The starting design is a nanobody (VHH) of 121 residues, modelled against fungal nuclear transport factor 2.

Target sequence: MEQVAQQFTDYYYTTFDADRSQLAALYRPQSMLTFEGAQTQGAQAIVEKLASLPFQKVQHKVDTRDAQPTGDGQALVVLVTGMLLVDDGQNPLKFSQSFTLLPENGSFYVFNDIFRLNYG

Starting nanobody: QVQLQESGGGLVQPGGSLRLSCAASGFTFSDYNMSWVRQAPGEGREWVSFIIKNSDDTYYADSVKGRFTIARDNVKNTLYLLMDSLKSDDTAVYYCAKSKNVVNPGEEAYWGQGTQVTVSS

Here is the predicted structure of the unmutated complex.
């Protein structure tokens, strides 16, 4: 499961930082995003939410990544902590993000996605 | 050029066993996640199992969990599916496929010709 989590987070953040509108393929109609407490459901709505975030340039750096099985043992919960650079800012923002990944058609999709900035 | 060649299918009775093979060429086999997908007559394609590059972690559809075993041999560039306790519902053409990522599978880049598995009494 560690390789699944690594391959997923590498793709997710590389794609997010390059063109986050392309993340729609990772979500399904039943997927839910909670971004700083605001809930959004559905692949198109989630990507519209991410595209609307108020920054032009973003760079994620993953500091830690943990994965555990959930559900029937093939679903994965992935917890990421790291830093986010927005619009060439000098002070990185710390974040935590949790993904629930479900297997489908020889791959995984994002069922749940929870993102929090870590103040402090 | 990429080639995936499935073999090992055949006619078997319920409860029987088969071992499928997929010979791969034209790409660096060990750099890819590999999967088995099947298609029964008149139905869409159903994923069966996949195996992750580097770690060889394995995942199975609920319909085959506990009965099928996926394996890979990176020296021989060959993917395997060991099928035990076969049922009539397992009758299908079985294909192997490669992927770069564990997400966004719409780019399952290449499928072979498939090998027919028929389970009947």
């Amino acid at each position: 499961m560690e390789q699944v989590a690594q391959q997923f987070t590498d793709y997710y953040y590389t794609t997010f930082d390059a063109d986050r509108s392309q993340l729609a393929a990772l979500y399904r109609p039943q997927s839910m995003l909670t971004f700083e407490g605001a809930q959004t459901q559905g692949a198109q709505a989630i990507v519209e939410k991410l595209a609307s975030l108020p920054f032009q340039k973003v760079q994620h750096k993953v500091d830690t990544r943990d994965a555990q099985p959930t559900g029937d043992g093939q679903a994965l919960v992935v917890l990421v902590t790291g830093m986010l650079l927005v619009d060439d800012g000098q002070n990185p923002l710390k974040f935590s993000q949790s993904f629930t990944l479900l297997p489908e058609n020889g791959s995984f999709y994002v069922f749940n996605d929870i993102f929090r900035l870590n103040y402090g | 050029q990429v080639q995936l060649q499935e073999s090992g299918g055949g006619l078997v009775q319920p409860g029987g066993s088969l071992r499928l093979s997929c010979a791969a060429s034209g790409f660096t086999f060990s750099d890819y996640n590999m999967s088995w997908v099947r298609q029964a007559p008149g139905e869409g394609r159903e994923w069966v199992s996949f195996i992750i590059k580097n770690s060889d972690d394995t995942y199975y559809a609920d319909s085959v969990k506990g009965r099928f075993t996926i394996a890979r041999d990176n020296v021989k560039n060959t993917l395997y599916l060991l099928m035990d306790s076969l049922k009539s519902d397992d009758t299908a053409v079985y294909y192997c496929a490669k992927s770069k990522n564990v997400v966004n599978p719409g780019e399952e880049a290449y499928w072979g010709q498939g090998t027919q598995v028929t389970v009947s009494s």

Every structure and binding verdict here comes from computation, with no experiment behind it. Numbering runs sequentially along each chain and follows no antibody scheme.

In the binder's CDR3, V102 and V103 rest on a largely hydrophobic target patch that includes helical F8, Y11 and L26 and strand residue F108. CDR2 covers the target's N-terminus and also reaches F108. From the framework, W47 lies against the target's N105–G106 loop, while K65 forms a salt bridge with target D72, close to the binder's like-charged D62. This design is the first incumbent, the running best against which each candidate is judged.

Candidate 1 is V103L+P105F, in CDR3. V103 touches target F8, Y11, L26 and F108, and P105 touches target S107. The predicted effect is negative. No reliable pose emerges, so the contacts offer no explanation, though both changes add bulk.

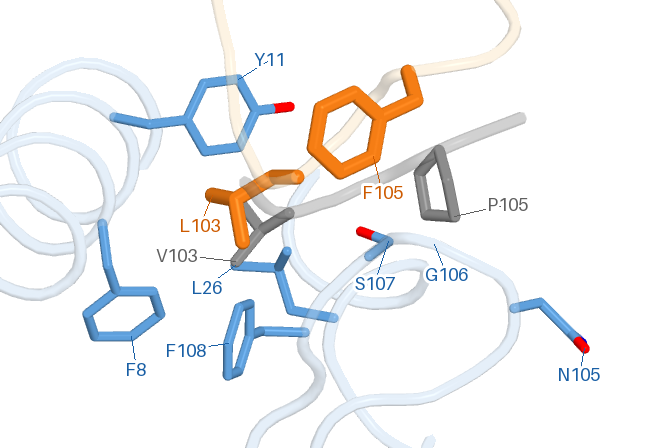
V103L+P105F near target F8, Y11, L26 and F108, with old side chains gray, new ones orange and target residues blue. In every panel, a dashed line is a polar contact in that particular model; the text goes by what most predictions agree on, which may be fewer bonds.

Candidate 2 is N33H+D57E+Y59F. N33 in CDR1 hydrogen-bonds to target Q7. In CDR2, D57 bonds to the backbone of target M1, and Y59 lies against target V4, Q74 and F108. Computed binding goes down. The placement is uncertain, and disturbed hydrogen bonds are only one possible cause.

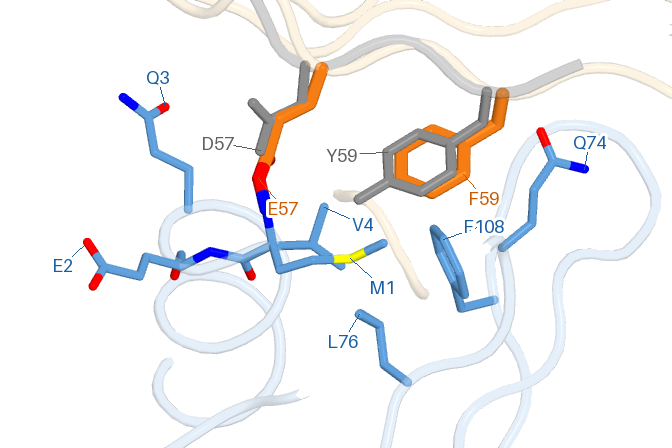
Y59F and D57E beside target M1, V4, Q74 and F108.

Candidate 3, V102S+V103L, alters both valines on the hydrophobic patch. V102 contacts target V4, Q7, F8 and F108, and shares a backbone hydrogen bond with F108. The pair is predicted to destabilize the complex. Without a dependable pose, the loss cannot be traced to either change.

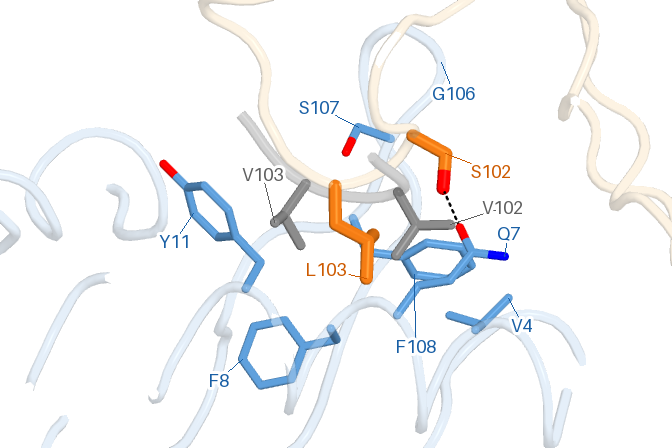
V102S+V103L among target V4, Q7, F8, Y11 and F108.

Candidate 4 makes V103L alone, at the valine facing target F8, Y11, L26 and F108. It is expected to reduce affinity. The model again settles on no clear arrangement. With CDR3 seated this way, the patch may suit compact valine better than longer leucine.

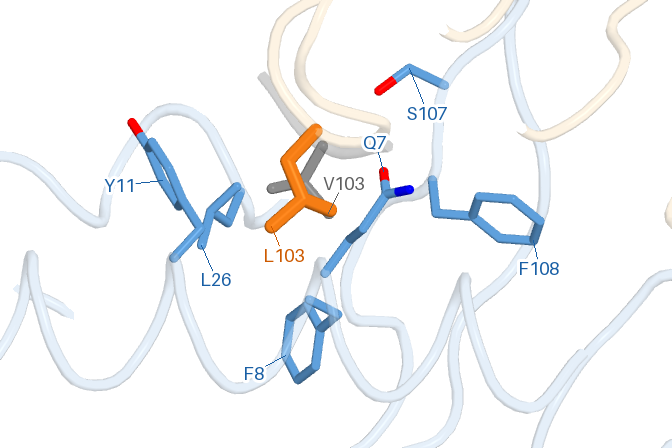
V103L facing target F8, Y11, L26 and F108.

Candidate 5 is V102A+V103L, replacing the same two valines that share target F8 and F108. Computed binding falls, and the starting design remains the incumbent. The new contacts are unresolved, but shrinking the neighbour apparently does not compensate for leucine.

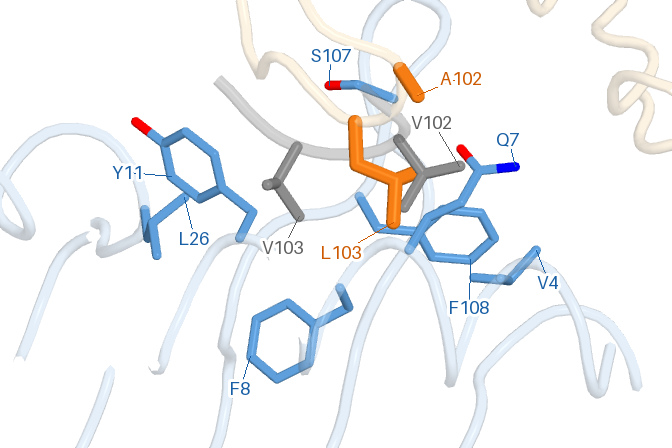
V102A+V103L laid onto the earlier design's pose, near target V4, F8, Y11 and F108.

Candidate 6 is N104V+E108P, in CDR3. N104 hydrogen-bonds to target Y11, while E108 has no lasting contact. The pair is predicted to stabilize the complex and becomes the incumbent. V104 now makes nonpolar contact with target Y11, and P108 stays off the target. Valine may suit the aromatic ring, or proline may restrain the loop; their effects are not separated.

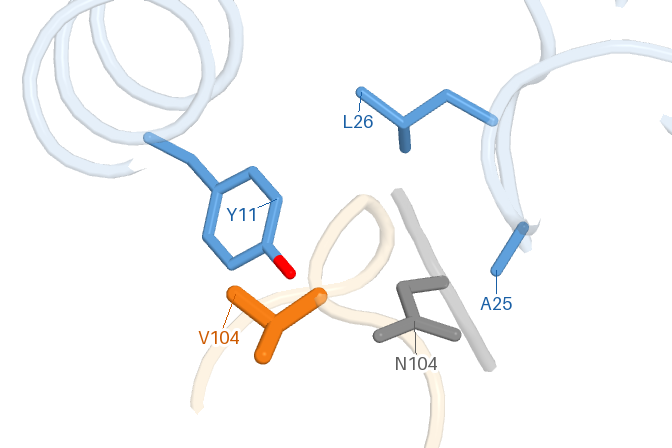
N104V beside target Y11, A25 and L26.

Candidate 7 is T58I+Y59K, in CDR2. T58 grazes target Q74, and Y59 rests on target V4, Q74 and F108. The predicted effect is strongly negative. No trustworthy pose results, but trading an aromatic ring for a charge beside hydrophobic residues is a plausible cost.

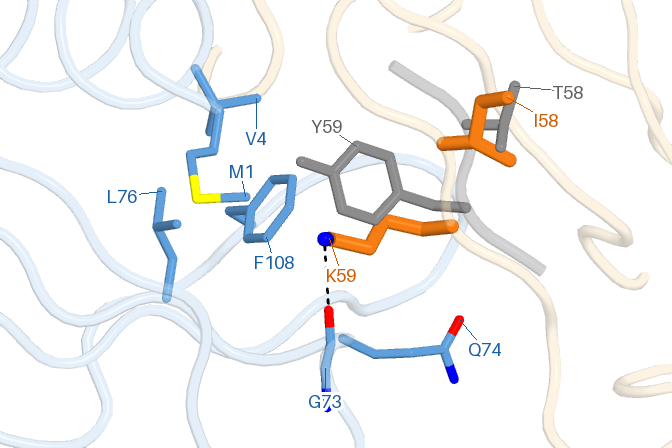
T58I+Y59K near target V4, Q74, L76 and F108.

Candidate 8 is V102S+P105F+E107P, all in CDR3. In the incumbent, V102 retains its contact and backbone bond with target F108, P105 sits on target Y11 and A25, and E107 has no regular partner. Computed binding goes up, and all three changes carry forward. S102 lets go of the target, F105 settles against target Q7, F8 and F108, and P107 brushes target N105. Binder V103 leaves target F8, binder Y59 shifts from target V4 to P103, and binder P108 gains target N105. The loop appears to reseat, with phenylalanine taking over the aromatic patch from the valines.

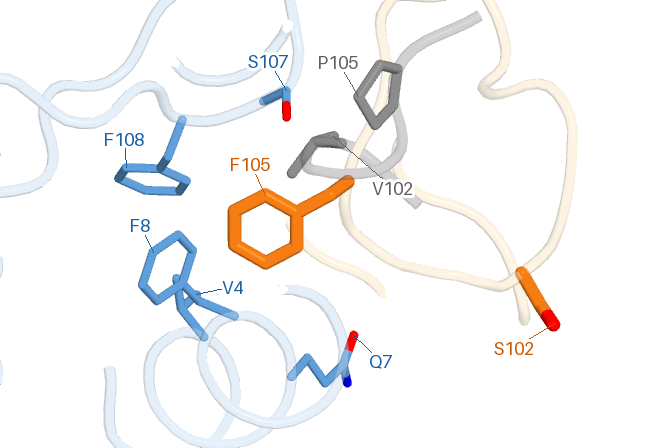
P105F and V102S near target Q7, F8 and F108, with the old binder laid onto the new pose.

Candidate 9 is I52V+K53G+P108K. In CDR2, I52 touches target V4 and K53 skims target Q3 and Q7; in CDR3, P108 rests on target N105. The set is expected to reduce affinity sharply. V52 keeps target V4 and G53 skims Q3, but K108 only grazes target G106. New contacts from binder K65 to the target D72 backbone and from V104 to target F108 do not compensate. Losing the proline may be the main cost.

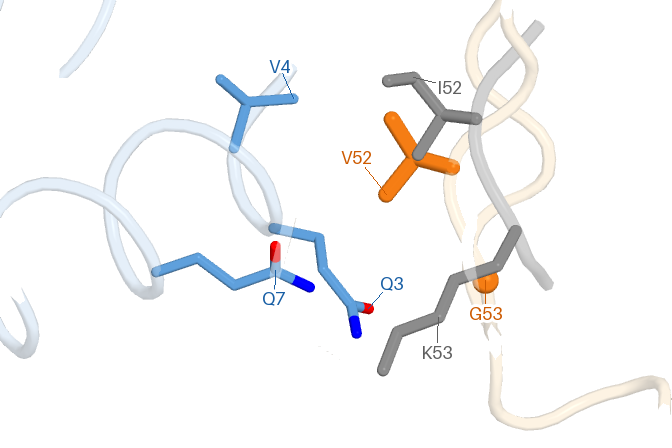
I52V and K53G beside target Q3, V4 and Q7.

Candidate 10 is S99H+G106A, in CDR3. S99 has no persistent contact, and the backbone of binder G106 hydrogen-bonds to target S107. Computed binding drops steeply. H99 meets target G106, and A106 loses the bond. Binder W47 and F50 both leave target P103, although CDR2 gains contacts with target Q3 and V4. The added bulk may shift the nanobody along the target loop.

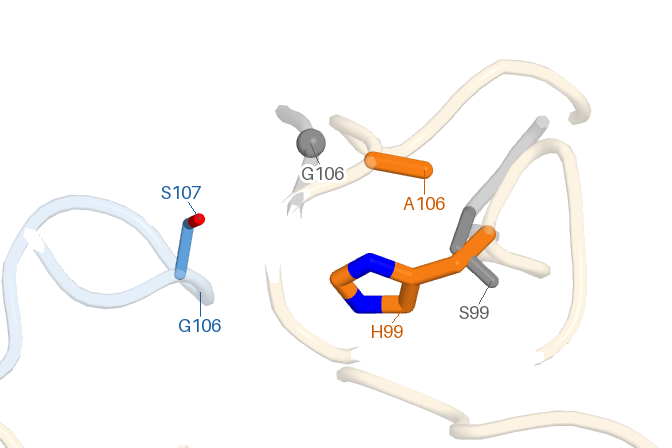
S99H+G106A next to target G106 and S107.

Candidate 11 is F50R, at a CDR2 ring that spans target P103, G106, S107 and F108. This is predicted to destabilize the complex severely. The binder cannot be placed with confidence; flexible, charged arginine probably substitutes poorly for a flat nonpolar face.

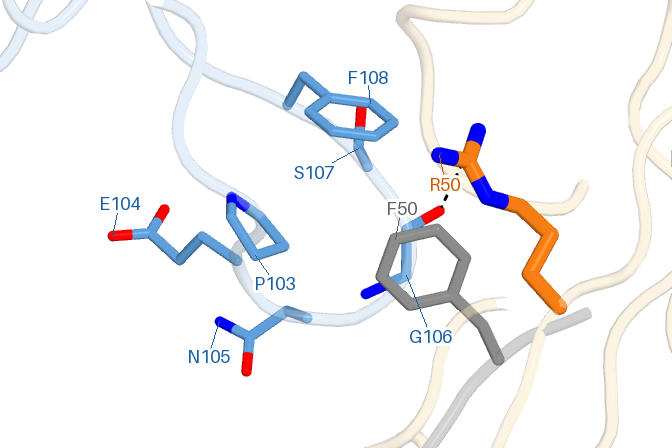
F50R against the target stretch from P103 to F108.

Candidate 12, G106Q, replaces the binder glycine bonded to target S107. Computed binding is essentially unchanged, and the incumbent stays. Q106 lightly touches target G106 and S107, while binder K65 gains a bond to the target D72 backbone. Glycine thus seems dispensable, which casts suspicion on S99H in candidate 10.

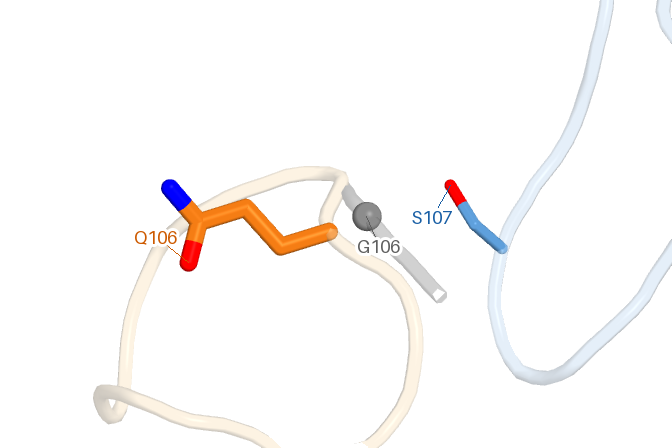
G106Q beside target S107.

Candidate 13 is K53G alone, at the lysine skimming target Q3 and Q7. The predicted effect is positive, and the change is kept. G53 retains only a faint contact with target Q3. The contacts do not explain the gain, though glycine may ease the CDR2 turn. Candidate 9's loss now points toward its other changes.

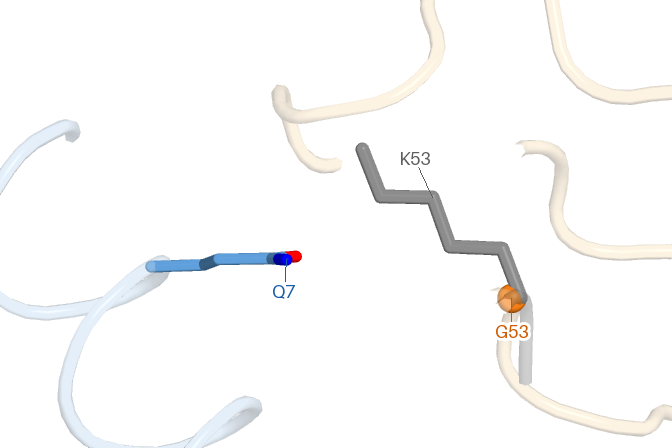
K53G near target Q7.

Candidate 14 is F50N+G53D. F50 covers target P103 and G106 through F108, while G53 just reaches target Q3. A large reduction in affinity is expected. The pose is undetermined, and either removing the ring or replacing the glycine could contribute.

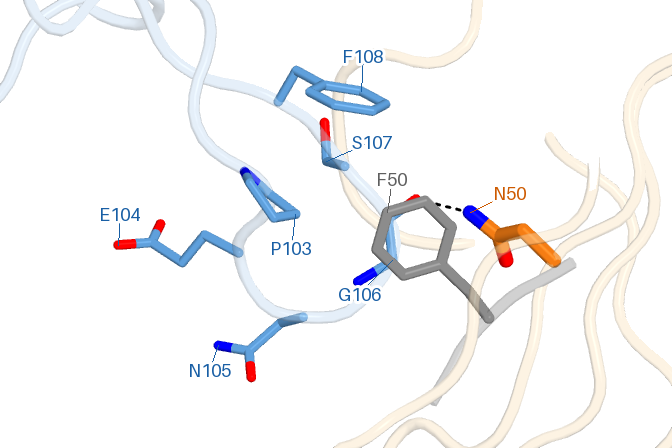
F50N alongside target P103 through F108.

Candidate 15 isolates F50N, at the ring covering that same stretch. Computed binding again goes far down, with no credible pose. Since arginine and asparagine both fare badly, this site probably needs a broad hydrophobic side chain.

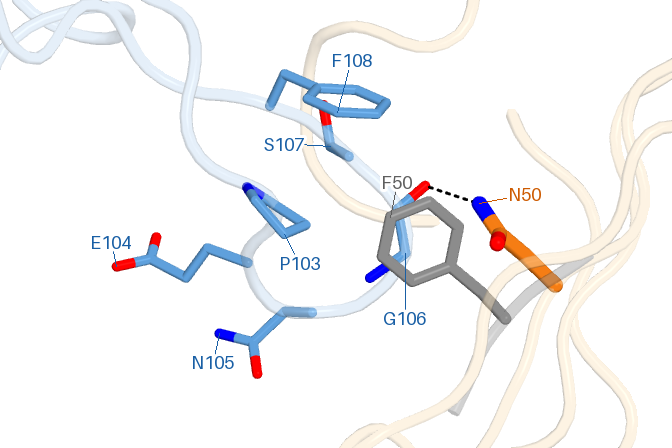
F50N with target P103, G106, S107 and F108.

Candidate 16 is N101G+V103L, in CDR3. N101 has no stable contact, and V103 by now only grazes target Q7. The pair is expected to enhance affinity and becomes the incumbent. G101 stays clear of the target and L103 brushes target Q3 and Q7, which explains little. Leucine, unfavorable in the starting design, may be tolerated because this position has left the hydrophobic patch, while glycine may help the loop bend.

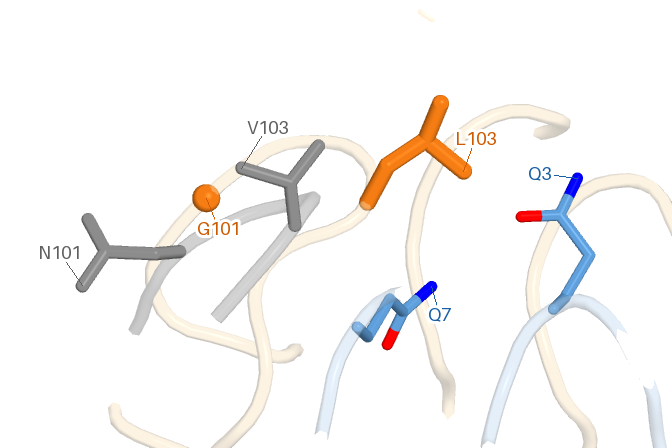
N101G+V103L near target Q3 and Q7.

Candidate 17 is N33I+V104T+P108E. N33 and V104 each lightly touch target Q7, and P108 lies on target N105. The predicted effect is heavily negative. I33 grazes target G106, the T104 backbone bonds to target S107, and binder L103 presses on target Q7, but E108 loses contact. Proline removal is again a suspect.

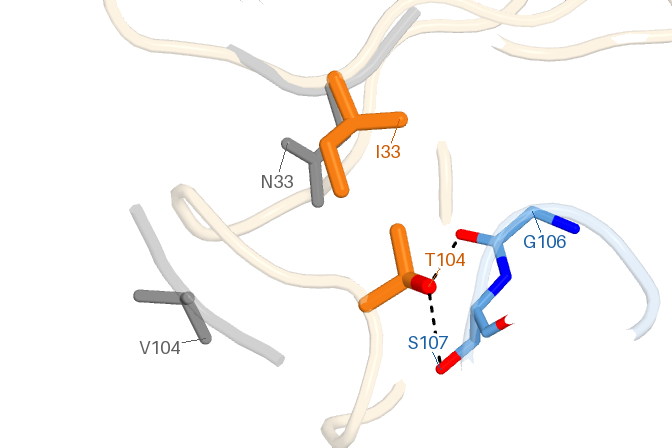
V104T and N33I near target G106 and S107, with the old binder laid onto the new pose.

Candidate 18, P108H, changes only the proline resting on target N105. It is predicted to destabilize the complex greatly, so the incumbent stands. H108 finds no steady partner, and binder F105 loses target L26. Proline likely both supplies a contact and shapes the loop that presents F105.

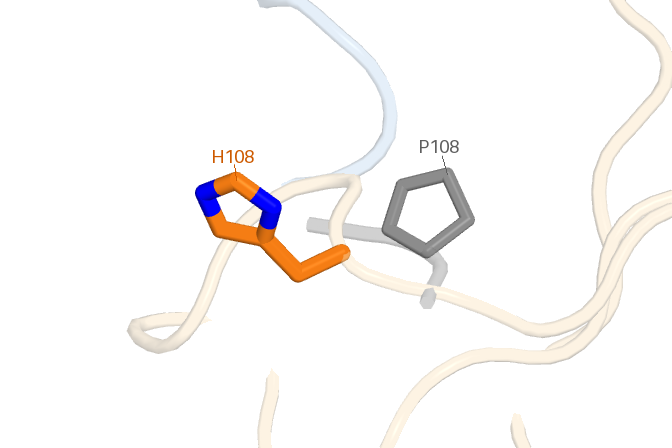
P108H with the old binder laid onto the new pose and no target residue close enough to draw.

The best design is candidate 16, which carries K53G+N101G+V102S+V103L+N104V+P105F+E107P+E108P. Its predicted binding is far better than the starting design's, and its interface is modelled with confidence.

Final nanobody: QVQLQESGGGLVQPGGSLRLSCAASGFTFSDYNMSWVRQAPGEGREWVSFIIGNSDDTYYADSVKGRFTIARDNVKNTLYLLMDSLKSDDTAVYYCAKSKGSLVFGPPAYWGQGTQVTVSS

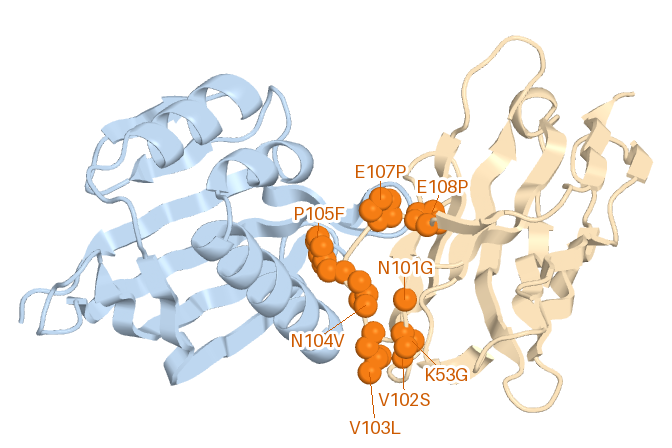
The whole final complex, with the target pale blue, the binder pale orange and side chains that differ from the start as orange spheres.

The predictions favor a binder that surrounds target F108 with aromatic rings. Binder F105 covers it along with target Q7, F8, Y11 and L26, F50 bridges it to target P103, G106 and S107, and Y59 joins it to target Q74 and P103. Binder W47 extends the cover over target P103 through N105, and I52 supplies aliphatic contact with target V4. Proline is favored at binder position 108, and glycine over lysine at 53.

Polar contacts complete the modelled interface: binder D57 with the target M1 backbone, the Y60 backbone with target Q74, and K65 with target D72, though none is tested alone. Binder G106 bonds to target S107 but tolerates glutamine.

The predictions argue against polar or charged replacements for binder F50 and against removing P108. Less certainly, because they appear only in combinations, they disfavor Y59K and S99H. Leucine at binder position 103 is best avoided while that residue faces the hydrophobic patch, but deserves another look once the loop has moved.